# Redesigning a minibinder against a RidA family protein, swap by swap

The target is a RidA family protein from Nocardioides; the sequence shown may be one domain of it.

Target sequence: MEKKAFGPASPAPYSGGVISGDLVFVSGQVGKDPESGETAESVADQTAAALENLKAVLADAGLDLGDVVKTTVFLTDVTTIDEMNAVYRAAFPEPLPCRSTIGVAGLPAPEFKVEIEAVARARS

Starting binder: MKDLEKLSPDELVELLAKNGFNAVITRRKRGGELWHILFFEGRIVSSSDPDEIRDVLIEELEAI

Modelled complex:
């Protein structure tokens, strides 16, 4: 079965999303606001923007956050997990995706504090 | 029933939380306007008009 790329066109050397059989993989989304292109200061606002960005990529595949089965959350400061959770918990319907939460030394630009990647189930 | 139209969006979110629902409003500027982004039980609703956010929250509270 051939894999299929989707998502916004980009010169970057990766796809926004890839469909492979029943699974859909979405590249990590950072906390850059989708409308303004700006990155907020707080982890909470960056989490909100990252989740909005994730929803937009999923929509290109006809999916929504309810189709997500796994997330990985990267934080540059893992002690901010409760601030991230305050937004994250409201973004997904039950049943919640399984999750890894990981503290990292850095993200692609110094202003980014959170990145979220996801795996979703394709609809038939 | 309480007079929900007198409550602010943040007060309505608190009331939802007391009823066991997950909701949060985040706020960011977009092009000089303050935008309100409501996350509610897997939904995302954004508006520059806080009354639109309040109307959604009232509908959810009335559906309980």
């Amino acid at each position: 079965m051939e894999k299929k790329a989707f998502g916004p066109a980009s010169p970057a050397p990766y796809s926004g999303g890839v469909i492979s059989g029943d699974l859909v993989f979405v590249s990590g989304q950072v906390g850059k606001d989708p409308e303004s292109g700006e990155t907020a200061e707080s982890v909470a606002d960056q989490t909100a923007a990252a989740l909005e960005n994730l929803k937009a990529v999923l929509a290109d595949a006809g999916l929504d956050l309810g189709d997500v089965v796994k997330t990985t959350v990267f934080l540059t400061d893992v002690t901010t997990i409760d601030e991230m959770n305050a937004v994250y918990r409201a973004a997904f319907p039950e049943p919640l995706p399984c999750r890894s939460t990981i503290g990292v030394a850095g993200l692609p630009a110094p202003e980014f504090k959170v990145e979220i990647e996801a795996v979703a189930r394709a609809r038939s | 029933m309480k007079d929900l139209e007198k409550l602010s969006p943040d007060e309505l979110v608190e009331l939802l939380a007391k009823n066991g629902f997950n909701a949060v409003i985040t706020r960011r500027k977009r092009g000089g306007e303050l935008w309100h982004i409501l996350f509610f039980e897997g939904r995302i609703v954004s508006s520059s008009d806080p009354d639109e956010i309040r109307d959604v929250l009232i509908e959810e509270l009335e559906a309980i």

Every structure and every effect described here is computed, not measured: each verdict rests on how a structure prediction model scores the interface.

## Asn22 to Gln, Lys29 to Ile and Arg30 to Gln

True or false: relative to the parent (the best design so far, here the starting one), swapping the binder's Asn22 to Gln, Lys29 to Ile and Arg30 to Gln would favor binding to the target.

Result: False; the mutant is predicted to disfavor binding, by a wide margin. In the parent, Arg30 on the first strand forms salt bridges with the target's Asp33 and Glu52. Asn22, in a loop, rests against the target's Arg89 and Ala90, while Lys29 makes little contact. The mutant has no reliable predicted placement on the target. Removing two positive charges facing an acidic patch probably hurts, though the three swaps can't be separated. The parent stays.

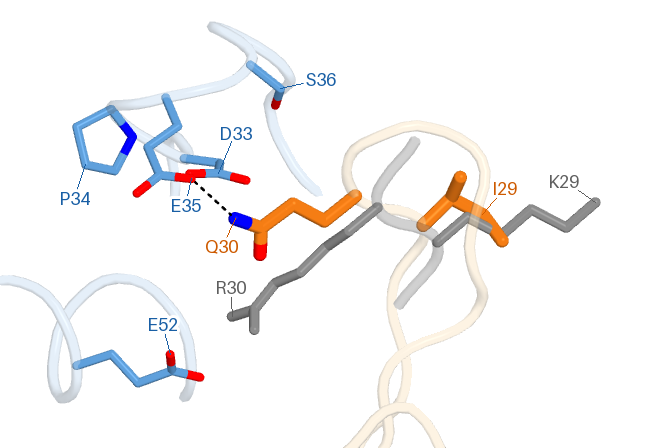
The binder's Arg30 to Gln and Lys29 to Ile near the target's Asp33, Glu35 and Glu52, with old side chains gray, new ones orange and target residues blue. Here and below, any dashes link polar atoms that lie close in one sampled model; the text follows the consensus of the predictions, so the two can differ.

## Thr26 to Ala and Phe39 to Ala

Evaluate how swapping the binder's Thr26 to Ala and Phe39 to Ala affects binding compared with the parent.

Result: The mutant probably outperforms the parent, by a clear predicted margin, and becomes the new parent. On the second strand, Phe39 touches the target's Ala48, Leu51, Val87, Ala90 and Ala91; Ala39 keeps only the two last alanines. On the first strand, residue 26 trades Ala48 for Asp45. Nearby, the binder's Arg28 gains a hydrogen bond to the target's Asn53, and Val24 now meets Ala86. Losing so much aromatic contact doesn't obviously explain a gain, so the cause stays open.

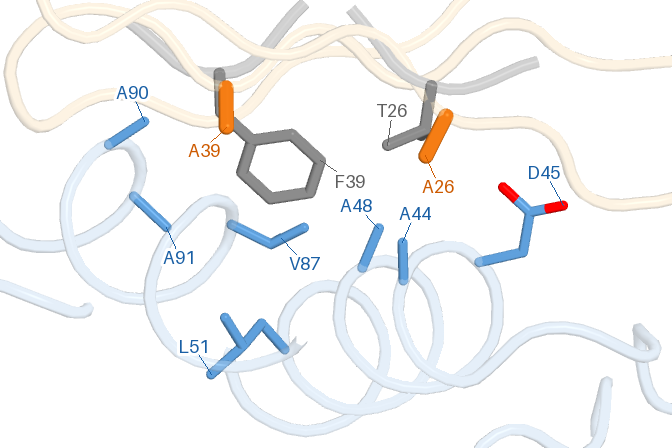
The binder's Phe39 to Ala and Thr26 to Ala beside the target's Asp45, Ala48, Leu51, Val87, Ala90 and Ala91.

## Glu41 to Trp and Gly42 to Phe

We are deciding which designs to keep: should the mutant with the binder's Glu41 to Trp and Gly42 to Phe bind the target worse than the parent?

Result: Yes, much worse than the parent, by prediction. Both residues sit in the loop after the second strand, and in the parent each makes a backbone-to-backbone hydrogen bond with the target's Ala90. With two large aromatic side chains there, the model finds no placement it trusts. Bulk in a loop that sits this close to the target is a likely problem, but the pair can't be split. The parent is unchanged.

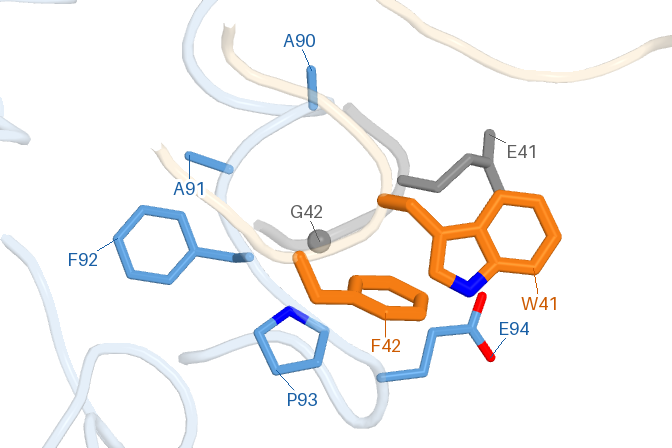
The binder's Gly42 to Phe and Glu41 to Trp near the target's Ala90, Ala91 and Phe92.

## Arg28 to Gln and Ile37 to Val

What happens to binding if we go with the binder's Arg28 to Gln and Ile37 to Val?

Result: Binding is predicted to get weaker, plainly though not drastically. Arg28, on the first strand, holds salt bridges with the target's Asp33 and Glu52, plus a hydrogen bond to Asn53. Gln28 only rests against Asp33. Val37, on the second strand, still touches Ala48 and Glu52 just as Ile37 did. Gln carries no charge, so the lost salt bridges are the likelier reason, though not a proven one. The parent stays.

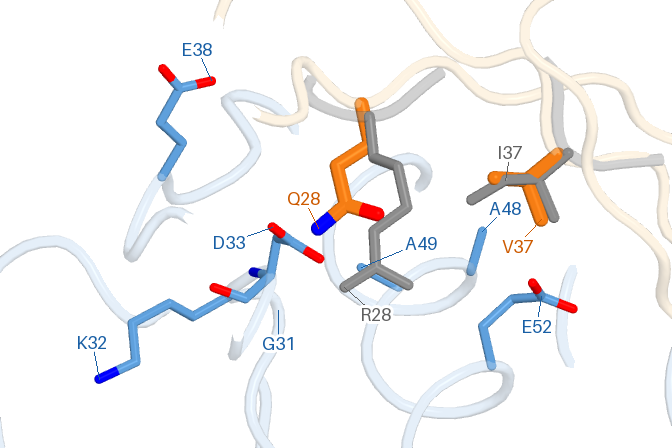
The binder's Arg28 to Gln and Ile37 to Val facing the target's Asp33, Ala48, Ala49 and Glu52.

## Arg28 to His, Arg43 to Glu and Ile44 to Val

Is the binder's Arg28 to His, Arg43 to Glu and Ile44 to Val an upgrade over the parent for binding?

Result: No, it's a downgrade by prediction, and a large one. The parent's Arg28 bridges the target's Asp33 and Glu52. On the third strand, Arg43 only grazes Ala90 and Ala91, while Ile44 packs against Ala91 and makes a backbone hydrogen bond to Lys55. None of this survives in a dependable pose. His is smaller than Arg and often uncharged, which may weaken the acidic contacts, but three swaps at once leave the blame shared. The parent stands.

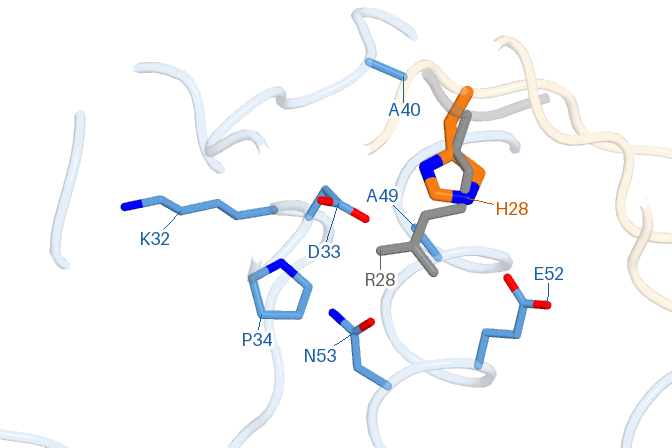
The binder's Arg28 to His, laid onto the earlier design's pose, near the target's Asp33, Glu52 and Asn53.

## Arg30 to Thr and Phe40 to Leu

True or false: relative to the parent, the binder's Arg30 to Thr and Phe40 to Leu would favor binding to the target.

Result: False; this mutant is predicted to disfavor binding, by a plain margin. Arg30 on the first strand has a salt bridge with the target's Asp33. Thr30 still reaches Asp33, now through a hydrogen bond. Leu40, on the second strand, keeps the backbone-to-backbone hydrogen bond with Ala90 that Phe40 made. The charge lost at residue 30 is a reasonable suspect, since Thr is neutral. The parent carries on unchanged.

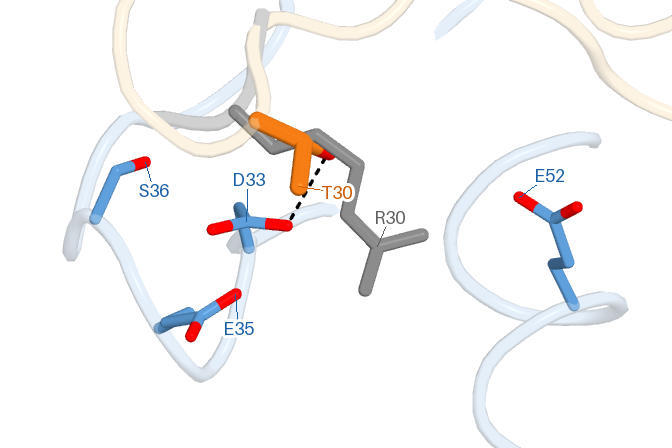
The binder's Arg30 to Thr beside the target's Asp33, Glu35 and Glu52.

## Val24 to Leu, Gly42 to Ser and Ile44 to Met

Evaluate how the binder's Val24 to Leu, Gly42 to Ser and Ile44 to Met affect binding compared with the parent.

Result: The mutant probably underperforms the parent, and heavily. In the parent, Val24 on the first strand nestles against the target's Ala86 and Val87, Gly42 shares a backbone hydrogen bond with Ala90, and Ile44 on the third strand meets Ala91 and Lys55. The mutant's placement is too uncertain to read new contacts from. All three side chains grow, so crowding is possible, but nothing here shows which one matters. The parent stays.

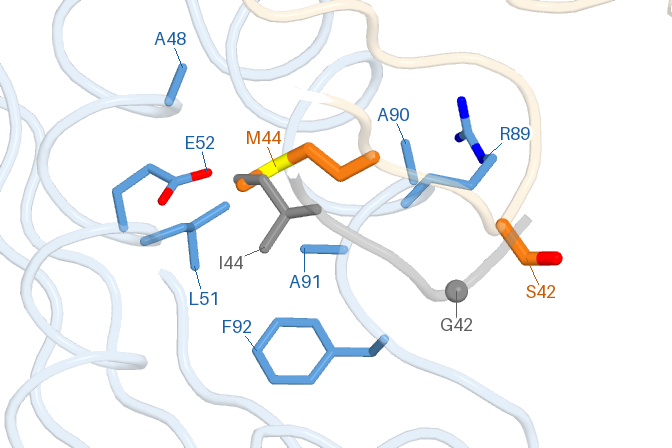
The binder's Ile44 to Met and Gly42 to Ser near the target's Leu51, Glu52, Ala90 and Ala91.

## Ile44 to Leu and Leu57 to Ala

We are deciding which designs to keep: should the mutant with the binder's Ile44 to Leu and Leu57 to Ala bind the target worse than the parent?

Result: No, it should bind better, by a large predicted margin, and it becomes the new parent. Ile44 packs only against the target's Ala91; Leu44 reaches Leu51, Glu52, Leu65 and Ala91, and keeps the backbone hydrogen bond to Lys55. Residue 57, on the second helix, has no steady target contact before or after. The added greasy contact around Leu51 and Leu65 probably helps, though an indirect effect of Ala57 can't be excluded.

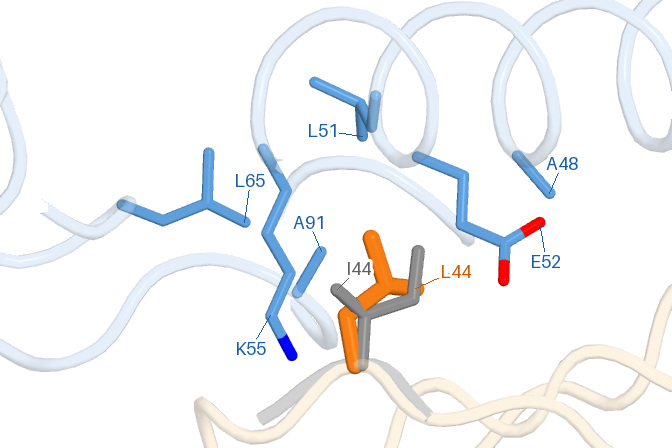
The binder's Ile44 to Leu among the target's Leu51, Glu52, Lys55, Leu65 and Ala91.

## Asn22 to Pro and Ala39 to Phe

What happens to binding if we go with the binder's Asn22 to Pro and Ala39 to Phe?

Result: Binding is predicted to get much weaker. The parent's loop residue Asn22 sits against the target's Arg89 and Ala90, and Ala39 on the second strand against Ala90 and Ala91. With both swaps the model can't settle on a believable pose. Pro is rigid and may not suit this loop, but the returning Phe39 came with it, so neither can be singled out. The parent is kept.

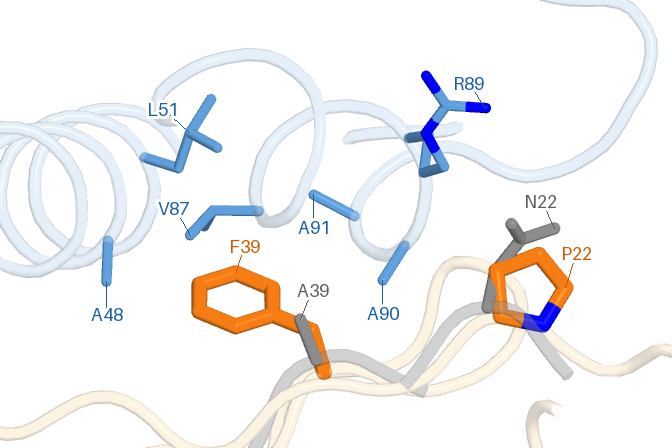
The binder's Ala39 to Phe and Asn22 to Pro near the target's Leu51, Val87, Arg89, Ala90 and Ala91.

## Val24 to Ala and Ala39 to Phe

Is the binder's Val24 to Ala and Ala39 to Phe an upgrade over the parent for binding?

Result: No, it's predicted to be a sideways move, so the parent stays. Phe39 regains the target's Ala48, Leu51 and Val87 while keeping Ala90 and Ala91. Against that, the smaller Ala24 loses Ala86, the binder's Asn22 loses Arg89, and Phe40 loses its backbone hydrogen bond with Ala90. Gains and losses may roughly cancel, so more aromatic contact doesn't translate into a better prediction here.

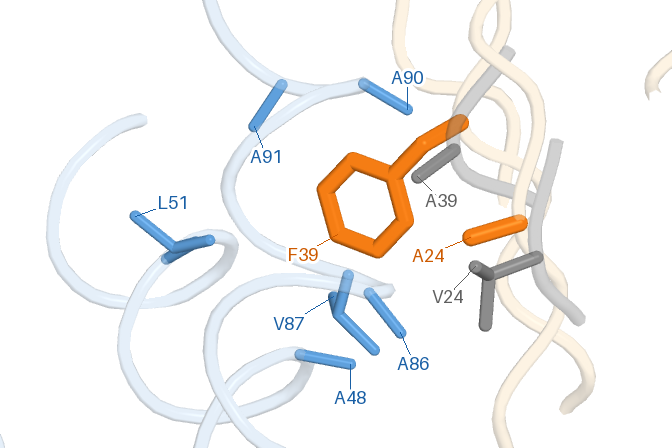
The binder's Ala39 to Phe and Val24 to Ala by the target's Leu51, Ala86, Val87, Ala90 and Ala91.

## Ala39 to Phe and Glu41 to Asn

True or false: relative to the parent, the binder's Ala39 to Phe and Glu41 to Asn would favor binding to the target.

Result: False; it is predicted to disfavor binding, by a wide margin. Phe39 again spreads over the target's Ala48, Leu51, Val87, Ala90 and Ala91. In the loop, though, Asn41 only brushes Ala90, where Glu41 had a backbone hydrogen bond, and the binder's Phe40 loses its own bond to the same residue. Losing both backbone links probably outweighs the aromatic gain. The parent holds.

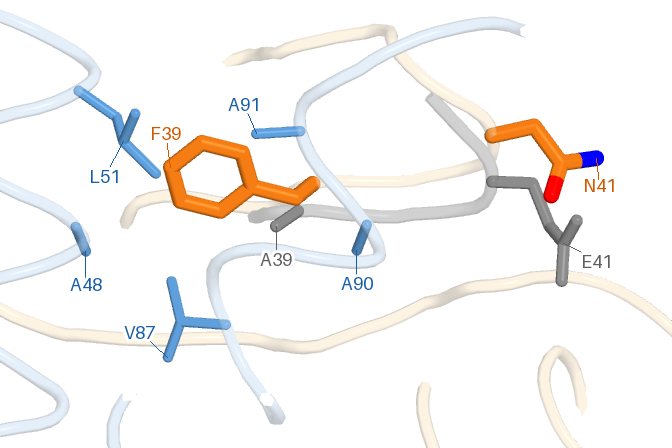
The binder's Ala39 to Phe and Glu41 to Asn beside the target's Leu51, Val87, Ala90 and Ala91.

## Asn22 to Pro and Glu41 to Asn

Evaluate how the binder's Asn22 to Pro and Glu41 to Asn affect binding compared with the parent.

Result: The mutant probably underperforms the parent by a large margin. Pro22 still touches the target's Ala90 but gives up Arg89. Asn41 this time keeps the backbone hydrogen bond with Ala90. Elsewhere, the binder's Leu44 loses its contact with Glu52. These are modest changes for so large a predicted drop, and the contacts don't fully account for it. The parent stays.

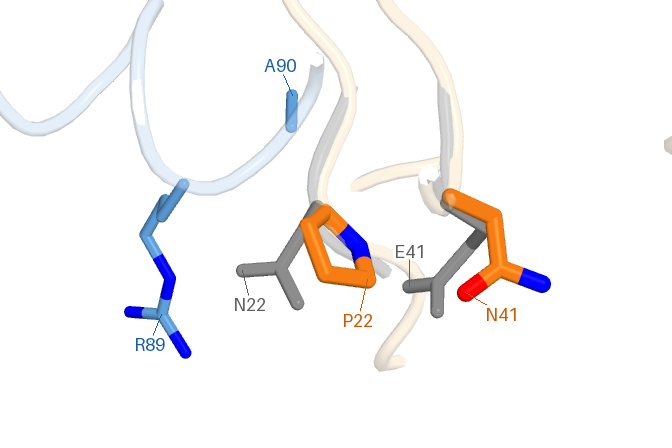
The binder's Asn22 to Pro and Glu41 to Asn near the target's Arg89 and Ala90.

## Arg28 to Gly and Gly42 to Ser

We are deciding which designs to keep: should the mutant with the binder's Arg28 to Gly and Gly42 to Ser bind the target worse than the parent?

Result: Yes, far worse than the parent, by prediction. Arg28 links to the target's Asp33, Glu52 and Asn53, and Gly42 to the backbone of Ala90. The mutant yields no trustworthy pose. Gly has no side chain with which to replace Arg28's salt bridges, which likely matters, but Ser42 may contribute too. The parent remains.

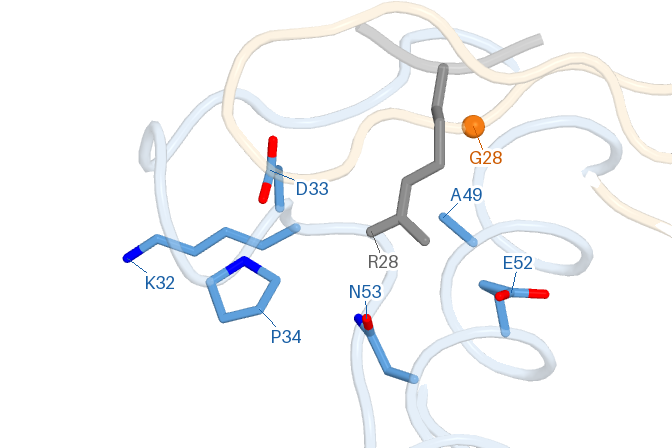
The binder's Arg28 to Gly facing the target's Asp33, Ala49, Glu52 and Asn53.

## Arg28 to Asn and Phe40 to Tyr

What happens to binding if we go with the binder's Arg28 to Asn and Phe40 to Tyr?

Result: Binding is predicted to get far weaker. The parent's Arg28 pairs with the target's Asp33 and Glu52, and Phe40 on the second strand bonds through its backbone to Ala90. Neither arrangement appears in a confident model of the mutant. Asn is polar but short and uncharged, so it probably can't stand in for Arg, though Tyr40 isn't cleared. No change of parent.

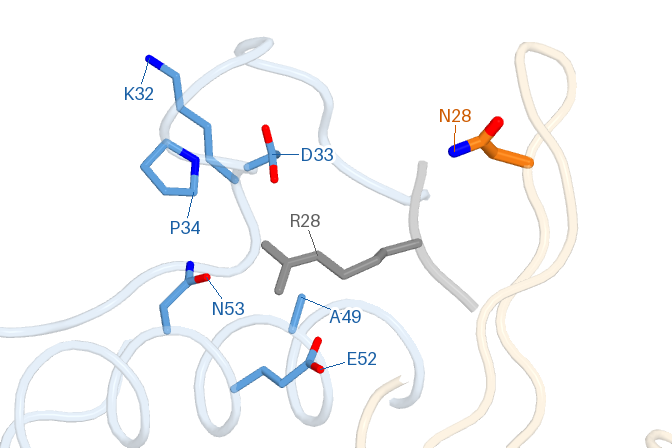
The binder's Arg28 to Asn, laid onto the earlier design's pose, near the target's Asp33, Glu52 and Asn53.

## Ala39 to His and Phe40 to Tyr

Is the binder's Ala39 to His and Phe40 to Tyr an upgrade over the parent for binding?

Result: No, it's a downgrade, and a large one by prediction. Both residues lie on the second strand, where Ala39 packs against the target's Ala90 and Ala91 and Phe40 makes its backbone hydrogen bond with Ala90. The mutant's pose is unreliable. A polar His among small, greasy target residues is a plausible mismatch, but Tyr40 arrived alongside it. The parent stays.

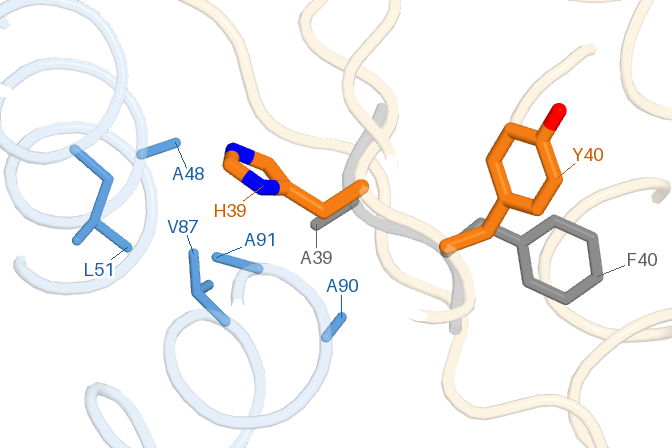
The binder's Ala39 to His and Phe40 to Tyr by the target's Leu51, Val87, Ala90 and Ala91.

## Met1 to Ser, Gly31 to Lys and Phe40 to Leu

True or false: relative to the parent, the binder's Met1 to Ser, Gly31 to Lys and Phe40 to Leu would favor binding to the target.

Result: True; the mutant is predicted to bind better, by a clear margin, and becomes the new parent. Lys31, in the loop after the first strand, forms a salt bridge with the target's Glu35 and keeps Gly31's backbone hydrogen bond to Glu38. Leu40 retains the backbone bond with Ala90, and residue 1 has no steady contact either way. The new charge pairing is the likeliest help, though the swaps weren't tried apart.

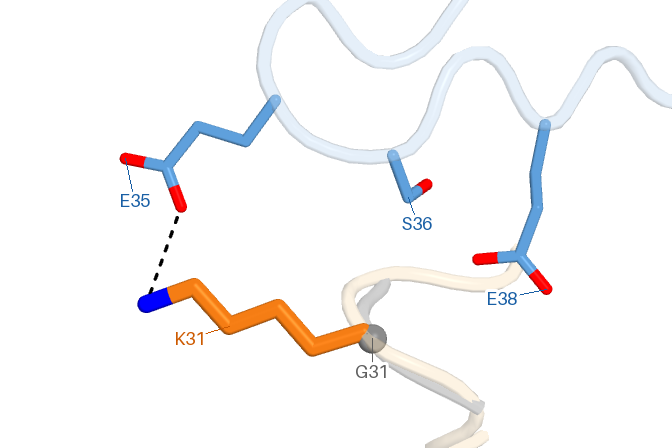
The binder's Gly31 to Lys near the target's Glu35, Ser36 and Glu38.

## Arg30 to Ile and Leu44 to Ile

Evaluate how the binder's Arg30 to Ile and Leu44 to Ile affect binding compared with the parent.

Result: The mutant probably underperforms the parent by a wide margin. Arg30 has salt bridges with the target's Asp33 and Glu52, while Leu44 packs against Leu51, Glu52 and Leu65. Neither set of contacts can be read with confidence afterwards. A greasy Ile can't pair with acidic residues, which probably costs binding, but the change at residue 44 may share the blame. The parent stays.

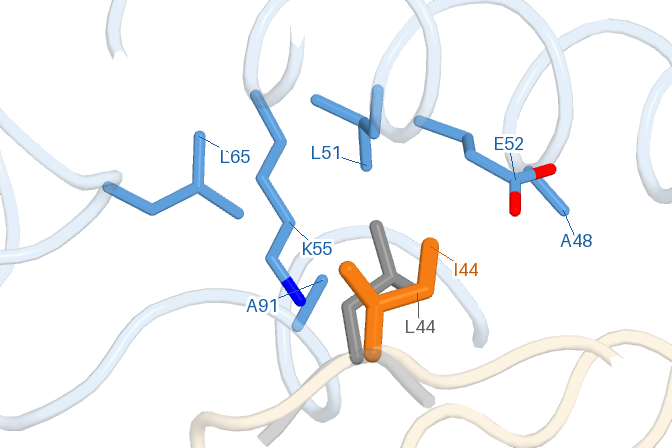
The binder's Leu44 to Ile among the target's Leu51, Glu52, Lys55 and Leu65.

## Arg43 to His and Ser46 to Thr

We are deciding which designs to keep: should the mutant with the binder's Arg43 to His and Ser46 to Thr bind the target worse than the parent?

Result: Yes, plainly worse than the parent, by prediction. Both sites are on the third strand. His43 grazes the target's Ala90 and Ala91 just as Arg43 did, and Thr46 keeps Ser46's hydrogen bond to Glu52 while adding some packing there. The binder's Ile37 does lose Glu52, but other contacts appear, so the contacts don't explain the decline. The parent is retained.

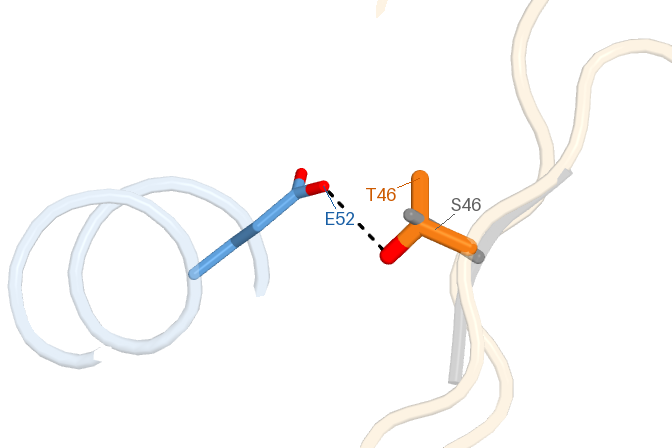
The binder's Ser46 to Thr beside the target's Glu52.

## Ala39 to Phe and Glu41 to His

What happens to binding if we go with the binder's Ala39 to Phe and Glu41 to His?

Result: Binding is predicted to get weaker, by a plain margin. Phe39 once more covers the target's Ala48, Leu51, Val87, Ala90 and Ala91. But His41 merely skims Ala90, and the backbone hydrogen bonds from residues 40 and 41 to Ala90 both vanish. That loss probably counts for more than the added packing. The parent stays.

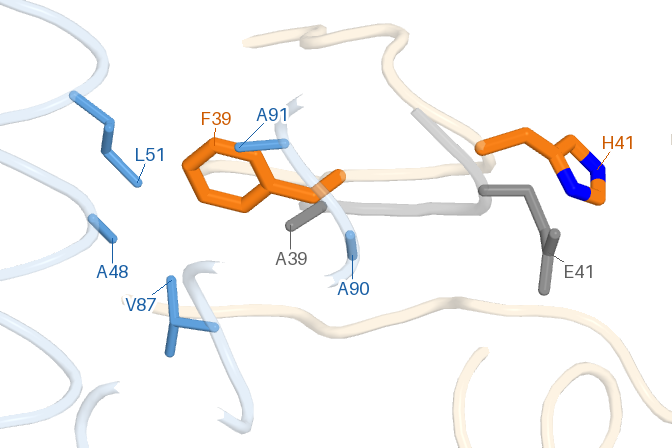
The binder's Ala39 to Phe and Glu41 to His near the target's Leu51, Val87, Ala90 and Ala91.

## The final design

The best design overall is the mutant that brought in Ser1, Lys31 and Leu40, on top of the earlier Ala26, Ala39, Leu44 and Ala57. It is predicted to bind far better than the starting binder.

Final binder: SKDLEKLSPDELVELLAKNGFNAVIARRKRKGELWHILALEGRLVSSSDPDEIRDVAIEELEAI

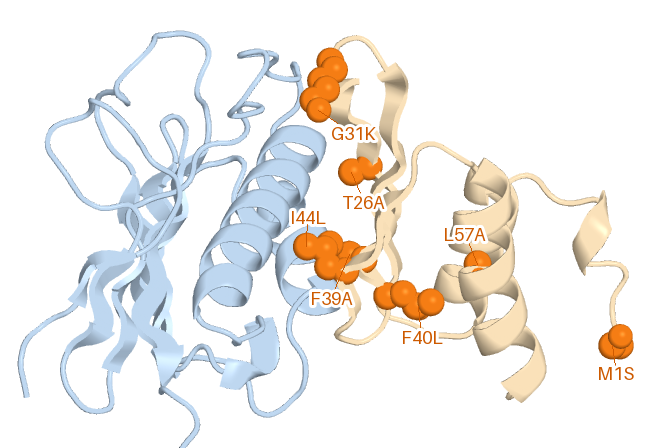
The whole final complex, target pale blue and binder pale orange, with side chains that differ from the start as orange spheres.

## What this target wants from a binder

The predictions favor positive charge facing the target's acidic patch. Arg28 and Arg30 pair with Asp33 and Glu52, and every replacement tried at either position sat in a weaker mutant, always with other swaps alongside. Lys31 facing Glu35 extends the same idea.

On the third strand, they favor Leu at residue 44, filling the space by Leu51 and Leu65. Mutants bringing in Val, Met or Ile there all fell well behind, though never through that swap alone.

Around the target's Ala90, the backbone hydrogen bonds from residues 40, 41 and 42 look worth protecting. Keep Glu41 and Gly42, since every mutant that changed them fared worse. Leu40 is compatible with the best design, while Tyr40 appeared only in poor mutants. Asn22 also looks best left alone, with the same caution about paired swaps.

At residue 39, small Ala is favored. Phe39 touches more of the target, yet no mutant that restored it beat its parent. That is the broader lesson: avoid trading charge pairs or backbone bonds for bulk, and don't expect more contact by itself to mean a better predicted binder.